# Mutations in a nanobody designed against a Leptospira nucleotidyltransferase domain protein

The target was a nucleotidyltransferase domain protein from Leptospira wolbachii.

Target sequence: MAGLFFFQNRDVLKMIQNEIKEKLRQIAKSHEKDGLEIIGYFGSFATNSENNKSDLDVLFRTTKIAADKYPGWKIFNLYEEVRKELEEEFKLKVDLADIDALTEIGKKYIIPSVVYV

Starting nanobody, numbered sequentially along the chain: QVQLVESGGGLVQAGGSLRLSCAASGRGFSDYNMGWFRQAPGKEREFVAAISGRDGLAYYADSVKGRFTISRDNAKNTVYLQMNSLKPEDTAVYYCAALRPGGGYRDDDDGVYWGQGTQVTVSS

Modelled complex:
Amino acid sequence: MAGLFFFQNRDVLKMIQNEIKEKLRQIAKSHEKDGLEIIGYFGSFATNSENNKSDLDVLFRTTKIAADKYPGWKIFNLYEEVRKELEEEFKLKVDLADIDALTEIGKKYIIPSVVYV
Amino acid sequence: QVQLVESGGGLVQAGGSLRLSCAASGRGFSDYNMGWFRQAPGKEREFVAAISGRDGLAYYADSVKGRFTISRDNAKNTVYLQMNSLKPEDTAVYYCAALRPGGGYRDDDDGVYWGQGTQVTVSS
């Protein structure tokens, strides 16, 4: 128990990019049936400029499966479920960004920095 | 409790633009998912657009993609709907809605707050 507590001390700042990608892939796989795809992560973790207050910024998209399964407001049920799973896995706040809803400014600054999964 | 007041509706010619505003009162505006719905005479209320409180994620009905933009200003407790390239089919009463963040939409509409609506009329 004590050893797990030290490893669970939520120091994502020391997590290597391959470990982040593997955890993202695992969660993405469990949501393929829901039509949600995780593209990668960006922001401070992708540029190795994170600190102990940084959020993990995750880039995603949805497919027609999600649109059919979660019409209207119901899409937020899917987003909240995925966000909660990511926050539990990484032990920090997670922000989601939809690649298909990015502004032109968002595309300019987010897309070049993405670490793809 | 959240109270919502829409404004900005009116009469506009096809091809024109309108900007709807929804002023929210009450605590925790930034935590609410906000949305716009519309209801034309004799039709069921239909979803138009929504924006999340946490991330600012926007989502649109297919019929309005590329023409409408939802945005929010958490400092002013206000959500906006910029409507461009309006068509006569967009004529409806537009309702602002607020949904508590903790589980999204529920089937029985519990936790959804509605405004009184604002009329948008698009003439040929």

All structures and binding effects, however plausible, were computed and not measured.

## Trial 1: R54H and A97I

In this model, R54H with A97I appeared to leave the binder worse at binding than the starting design, the first reference. Binder R54, in CDR2, had formed a salt bridge with target E87 while lying against the like-charged R83. Binder A97, in CDR3, had only grazed target W73. The variant could not be placed reliably. Histidine, shorter and mostly neutral, may have given up the salt bridge, or isoleucine may have crowded its site.

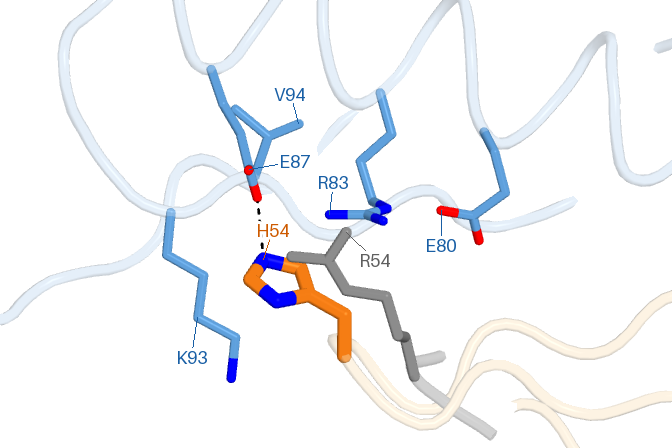
R54H near target R83 and E87, with the old side chain gray, the new one orange and target residues blue. The close-ups each come from a single predicted structure, whose polar contacts are dashed; some don't hold up in repeat predictions, and the text doesn't count them.

## Trial 2: D55G and G103S

With D55G and G103S engineered in, the binder was predicted to be a looser partner. In CDR2, D55 had made a salt bridge with target R83 and a hydrogen bond to the L96 backbone, despite sitting near the acidic D95. In CDR3, G103 had brushed target N77. No dependable complex emerged. Removal of the carboxylate was a likely cause, although the serine was not tested separately.

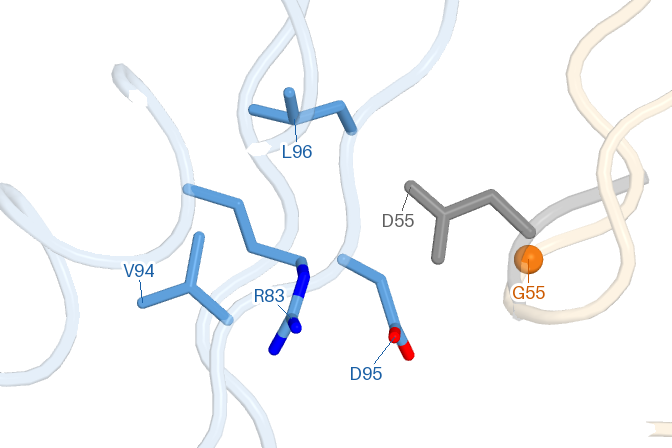
D55G beside target R83, D95 and L96.

## Trial 3: N33L, R54I and Y105F

N33L, R54I and Y105F, compared with the reference, produced far tighter predicted binding. In CDR1, N33 had contacted target F76, whereas leucine lay against both W73 and F76, plausibly a better match for these aromatic rings than a polar amide. Binder I54 lost the E87 salt bridge but also escaped the like charge of R83, and only skimmed target E80.

In CDR3, F105 moved from target W73 and K74 to F76 and N77, keeping its backbone hydrogen bond to N77. Binder F47 gained contact with target W73, and binder L57 and Y59 with F76. The gain could not be assigned to one mutation, and the variant became the reference.

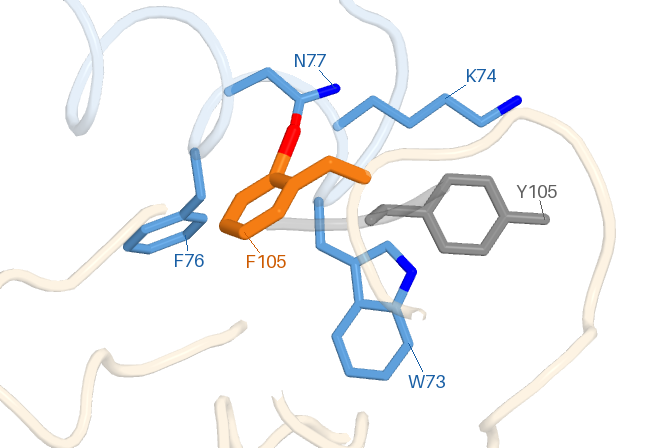
Y105F among target W73, K74, F76 and N77.

## Trial 4: Y59Q and L99W

When Y59Q and L99W were introduced, the computed verdict was severe impairment. Binder Y59, in CDR2, had rested against target I75, F76 and Y79, and L99, in CDR3, against W73. The variant's position was uncertain. Glutamine may have covered the hydrophobic patch poorly, and tryptophan may have been too large to fit beside W73.

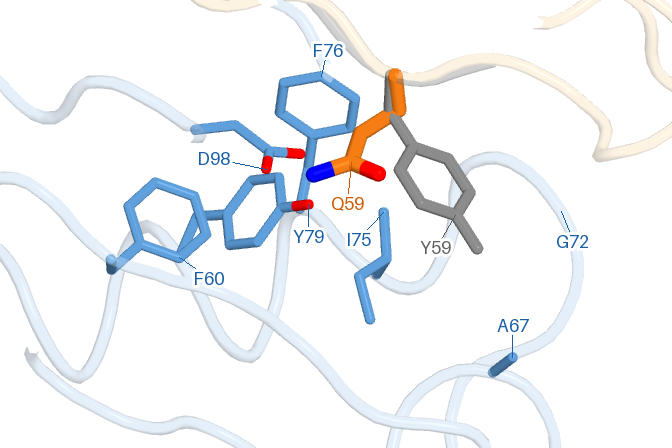
Y59Q laid onto the earlier pose, near target I75, F76 and Y79.

## Trial 5: G35E and L57P

In this model, G35E with L57P appeared to leave the binder far worse at binding. Binder G35, in CDR1, had lain at the edge of target W73, while L57 had nestled among target F60, F76, Y79, L96 and A97. No reliable pose was found. Glutamate would bring bulk and charge beside an aromatic ring, and proline could both underfill the leucine's site and distort CDR2.

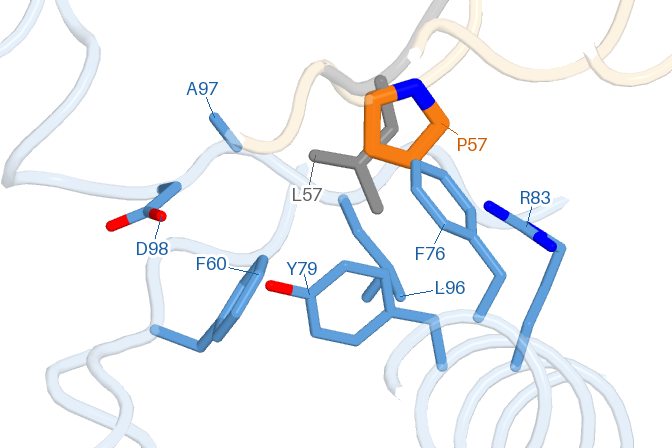
L57P laid onto the earlier pose, among target F60, F76, Y79 and L96.

## Trial 6: G35M and A50I

Carrying G35M and A50I, the binder was predicted to be a much looser partner. Binder A50, in CDR2, had sat against target W73 and F76, with G35 just within reach of W73. The variant's placement was unresolved. Both replacements were hydrophobic but larger, suggesting that the target's rings needed the room left by small residues.

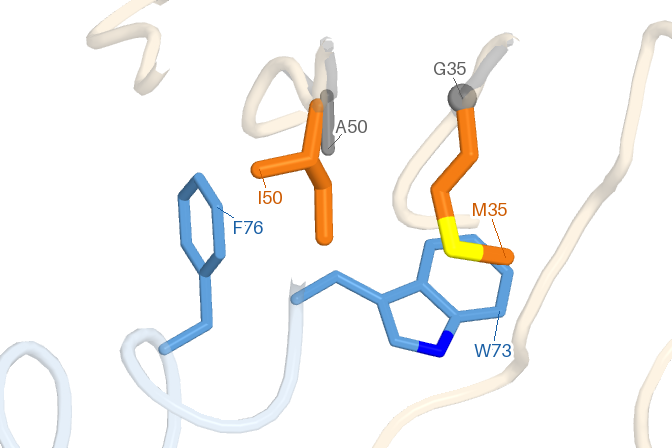
A50I and G35M laid onto the earlier pose, beside target W73 and F76.

## Trial 7: I54R and L99M

I54R and L99M, relative to the reference, produced tighter predicted binding. The restored arginine lay near the like-charged target K93, without its original salt bridge in this pose. Methionine kept the contact that leucine had made with target W73. Binder R106, in CDR3, gained a backbone hydrogen bond to W73, which may have helped, but the contacts at the mutated positions did not explain the improvement. This variant became the reference.

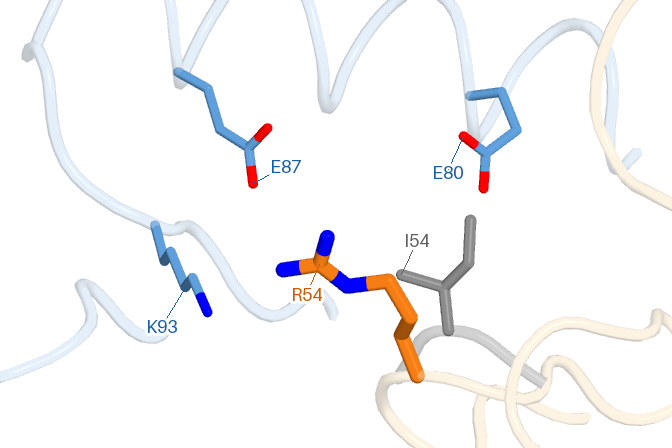
I54R near target E80, E87 and K93.

## Trial 8: L33N and M99P

Once L33N and M99P were introduced, the predicted verdict was impairment. Binder L33 had covered target W73 and F76, but asparagine held no stable contact. Proline still met W73, as methionine had. Binder S52 lost contact with target F76, while F105 gained one with W73. The contact changes pointed toward loss of the leucine as the cost, without isolating it.

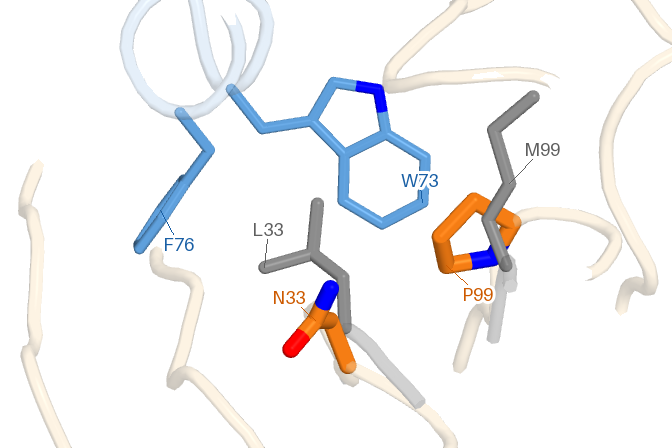
L33N and M99P beside target W73 and F76.

## Trial 9: P101A and R106Y

In this model, P101A with R106Y appeared to leave binding about the same. Neither residue at binder position 101, in CDR3, engaged the target steadily. Position 106 exchanged its backbone hydrogen bond to target W73 for one to N77, and the tyrosine lay against F76, N77 and E80. Binder D108 gained a salt bridge with target K74.

However, binder F105 lost its F76 contact and its hydrogen bond to N77. The tyrosine seemed largely to have taken over its neighbor's role, and the reference was kept.

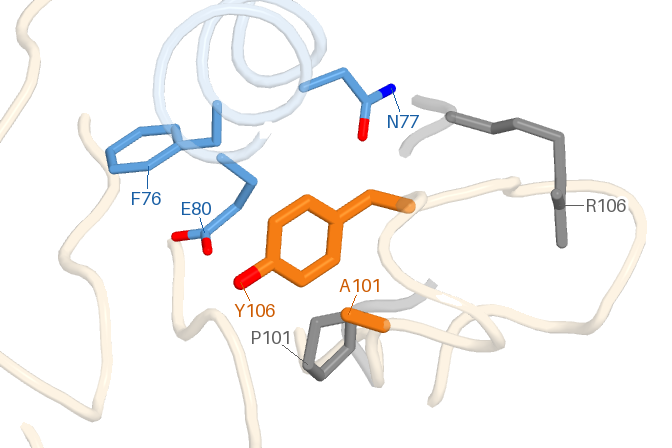
R106Y and P101A near target F76, N77 and E80, with the old binder laid onto the new pose.

## Trial 10: M99P and F105Y

With M99P and F105Y engineered in, the binder was predicted to be a tighter partner. Proline maintained the contact with target W73. Tyrosine, like phenylalanine, lay against target F76, N77 and E80 and kept the backbone hydrogen bond to N77. Binder Y59 gained contact with target G72.

These similar contacts did not account for the gain. Proline may have stiffened CDR3, although it had accompanied a loss in trial 8, where L33 was absent. The tyrosine hydroxyl may also have suited the polar N77 and E80. Both mutations were carried into the new reference.

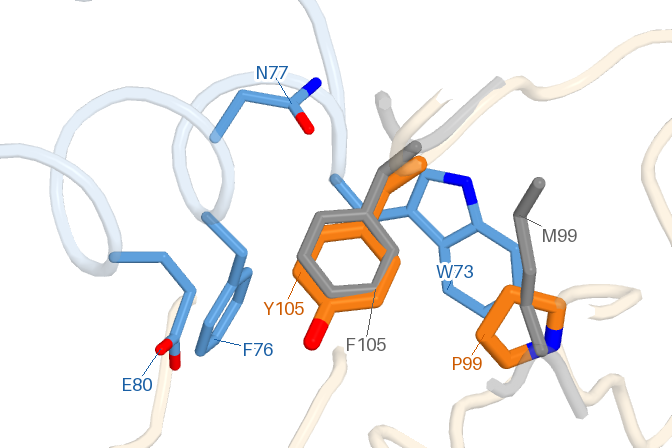
F105Y and M99P near target W73, F76, N77 and E80.

## Trial 11: G35D and R106Y

G35D and R106Y, compared with the reference, produced far looser predicted binding. Aspartate pressed against target W73, which glycine had scarcely reached, and binder A50 and A97 lost their contacts with that ring. Y106 again shifted the backbone hydrogen bond from target W73 to N77, and met F76 as Y105 lost it. Since R106Y had been tolerated in trial 9, on a different background, a charge intruding beside W73 was the likelier cause.

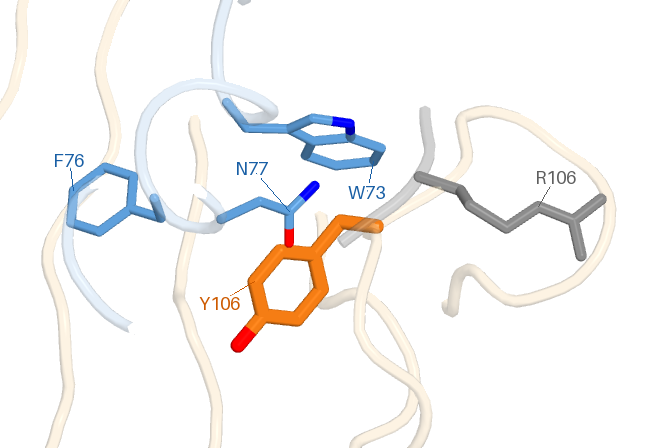
R106Y beside target W73, F76 and N77.

## Trial 12: R54D and L57I

When R54D and L57I were introduced, the computed verdict was impairment. In the reference, binder R54 once more formed a salt bridge with target E87. Aspartate paired with R83 instead, but lay near the like-charged E80. Isoleucine kept contact with target F76, Y79 and L96 while losing F60, A97 and D98, so its branching near the backbone may have fitted less well. Either change could have contributed.

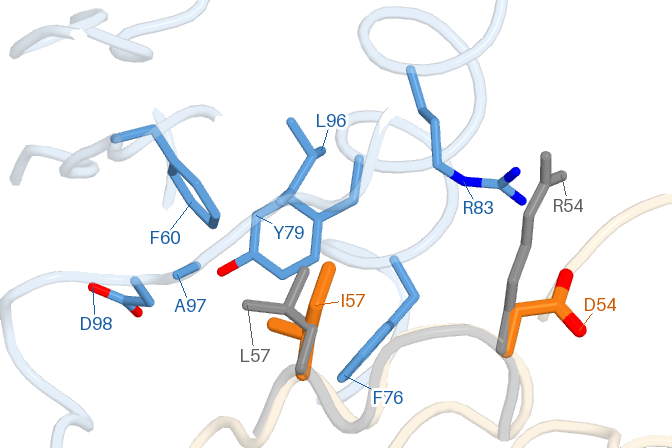
L57I and R54D near target F60, F76, Y79, R83 and L96.

## Trial 13: Y59M and A98M

In this model, Y59M with A98M appeared to leave the binder worse at binding. Methionine at position 59 retained target I75 and F76 but lost G72, perhaps because it lacked tyrosine's broad, flat surface. At binder position 98, in CDR3, both alanine and methionine made only marginal contact with target W73, so the added bulk brought no evident benefit.

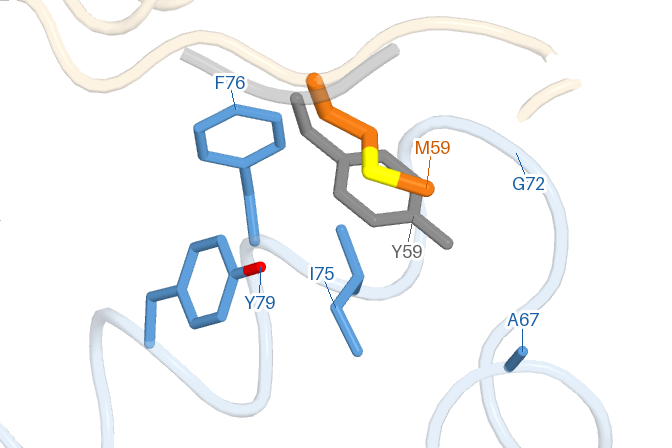
Y59M near target G72, I75 and F76.

## Trial 14: L33E, Y59F and R106W

Carrying L33E, Y59F and R106W, the binder was predicted to be a much looser partner, and no trustworthy pose was obtained. Glutamate put a charge where leucine had covered target W73 and F76, a probable mismatch. Phenylalanine removed the hydroxyl from a ring that had met target G72, I75 and F76. Tryptophan added bulk where R106 had hydrogen-bonded to W73 through backbone. Their separate effects remained unknown.

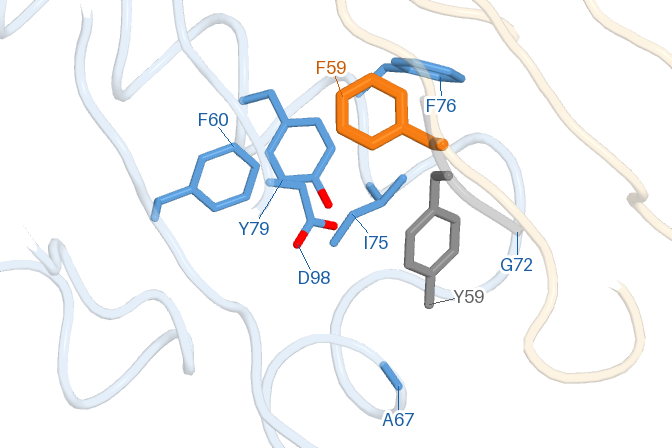
Y59F near target G72, I75, F76 and Y79.

## Trial 15: G35P and I51Y

G35P and I51Y, relative to the reference, produced far looser predicted binding. Binder G35 and I51, the latter in CDR2, had made only glancing contact with target W73 and F76, respectively. The variant could not be positioned with confidence. With so little direct contact to lose, the penalty may have come from proline straining the backbone or tyrosine disturbing the nanobody's own packing.

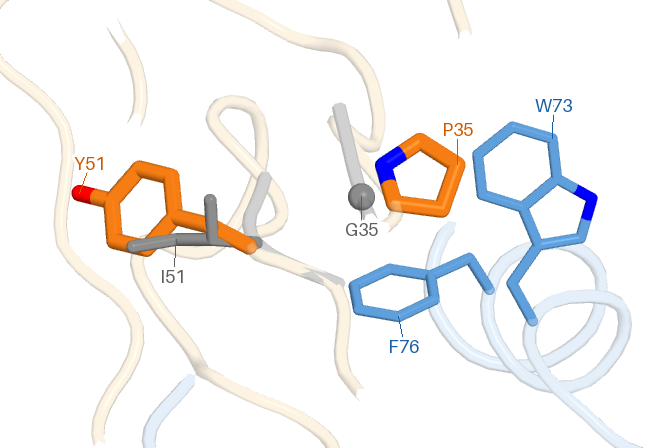
G35P and I51Y laid onto the earlier pose, near target W73 and F76.

## Trial 16: L33D and L57S

Once L33D and L57S were introduced, the predicted verdict was severe impairment. Binder L33 had lain against target W73 and F76, and L57 against F60, F76, Y79, L96, A97 and D98. No convincing complex was found. Both replacements were smaller and polar, and probably left these largely hydrophobic surfaces poorly covered.

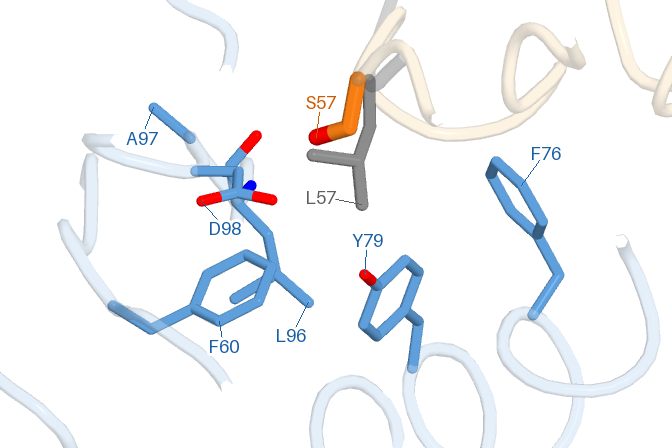
L57S laid onto the earlier pose, among target F60, F76, Y79 and L96.

## The final design and what the target favored

The best design came from trial 10. It had a confidently modelled interface and was predicted to bind far better than the start. Because positions 54 and 105 had reverted, it differed only by N33L and L99P.

Final sequence: QVQLVESGGGLVQAGGSLRLSCAASGRGFSDYLMGWFRQAPGKEREFVAAISGRDGLAYYADSVKGRFTISRDNAKNTVYLQMNSLKPEDTAVYYCAAPRPGGGYRDDDDGVYWGQGTQVTVSS

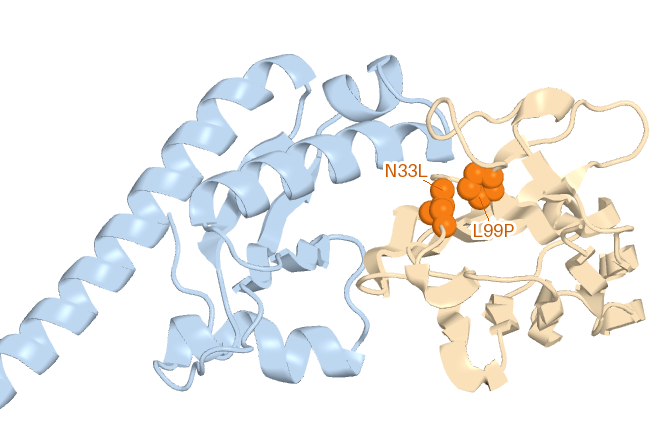
The final complex, with the target pale blue, the binder pale orange and side chains that differ from the start as orange spheres.

The predictions favored a close hydrophobic fit around target W73 and F76. Binder L33 and A50 met both rings, while F37, F47, A97, P99 and V112 surrounded W73. The favored designs kept leucine at 57, reaching toward target F60, Y79 and L96, tyrosine at 59 over G72, I75 and F76, and an aromatic ring at 105 beside N77.

Polar contacts bordered this core. Binder R54 paired with target E87, D55 with R83, and D107 with K74, while Y105 and R106 made backbone hydrogen bonds to N77 and W73. The R54 pairing seemed dispensable, since improved designs arose without it.

Although no mutation was tested alone, the predictions argued against polar or charged residues at binder position 33, replacing G35, enlarging A50, removing the D55 carboxylate, and giving up L57 or Y59.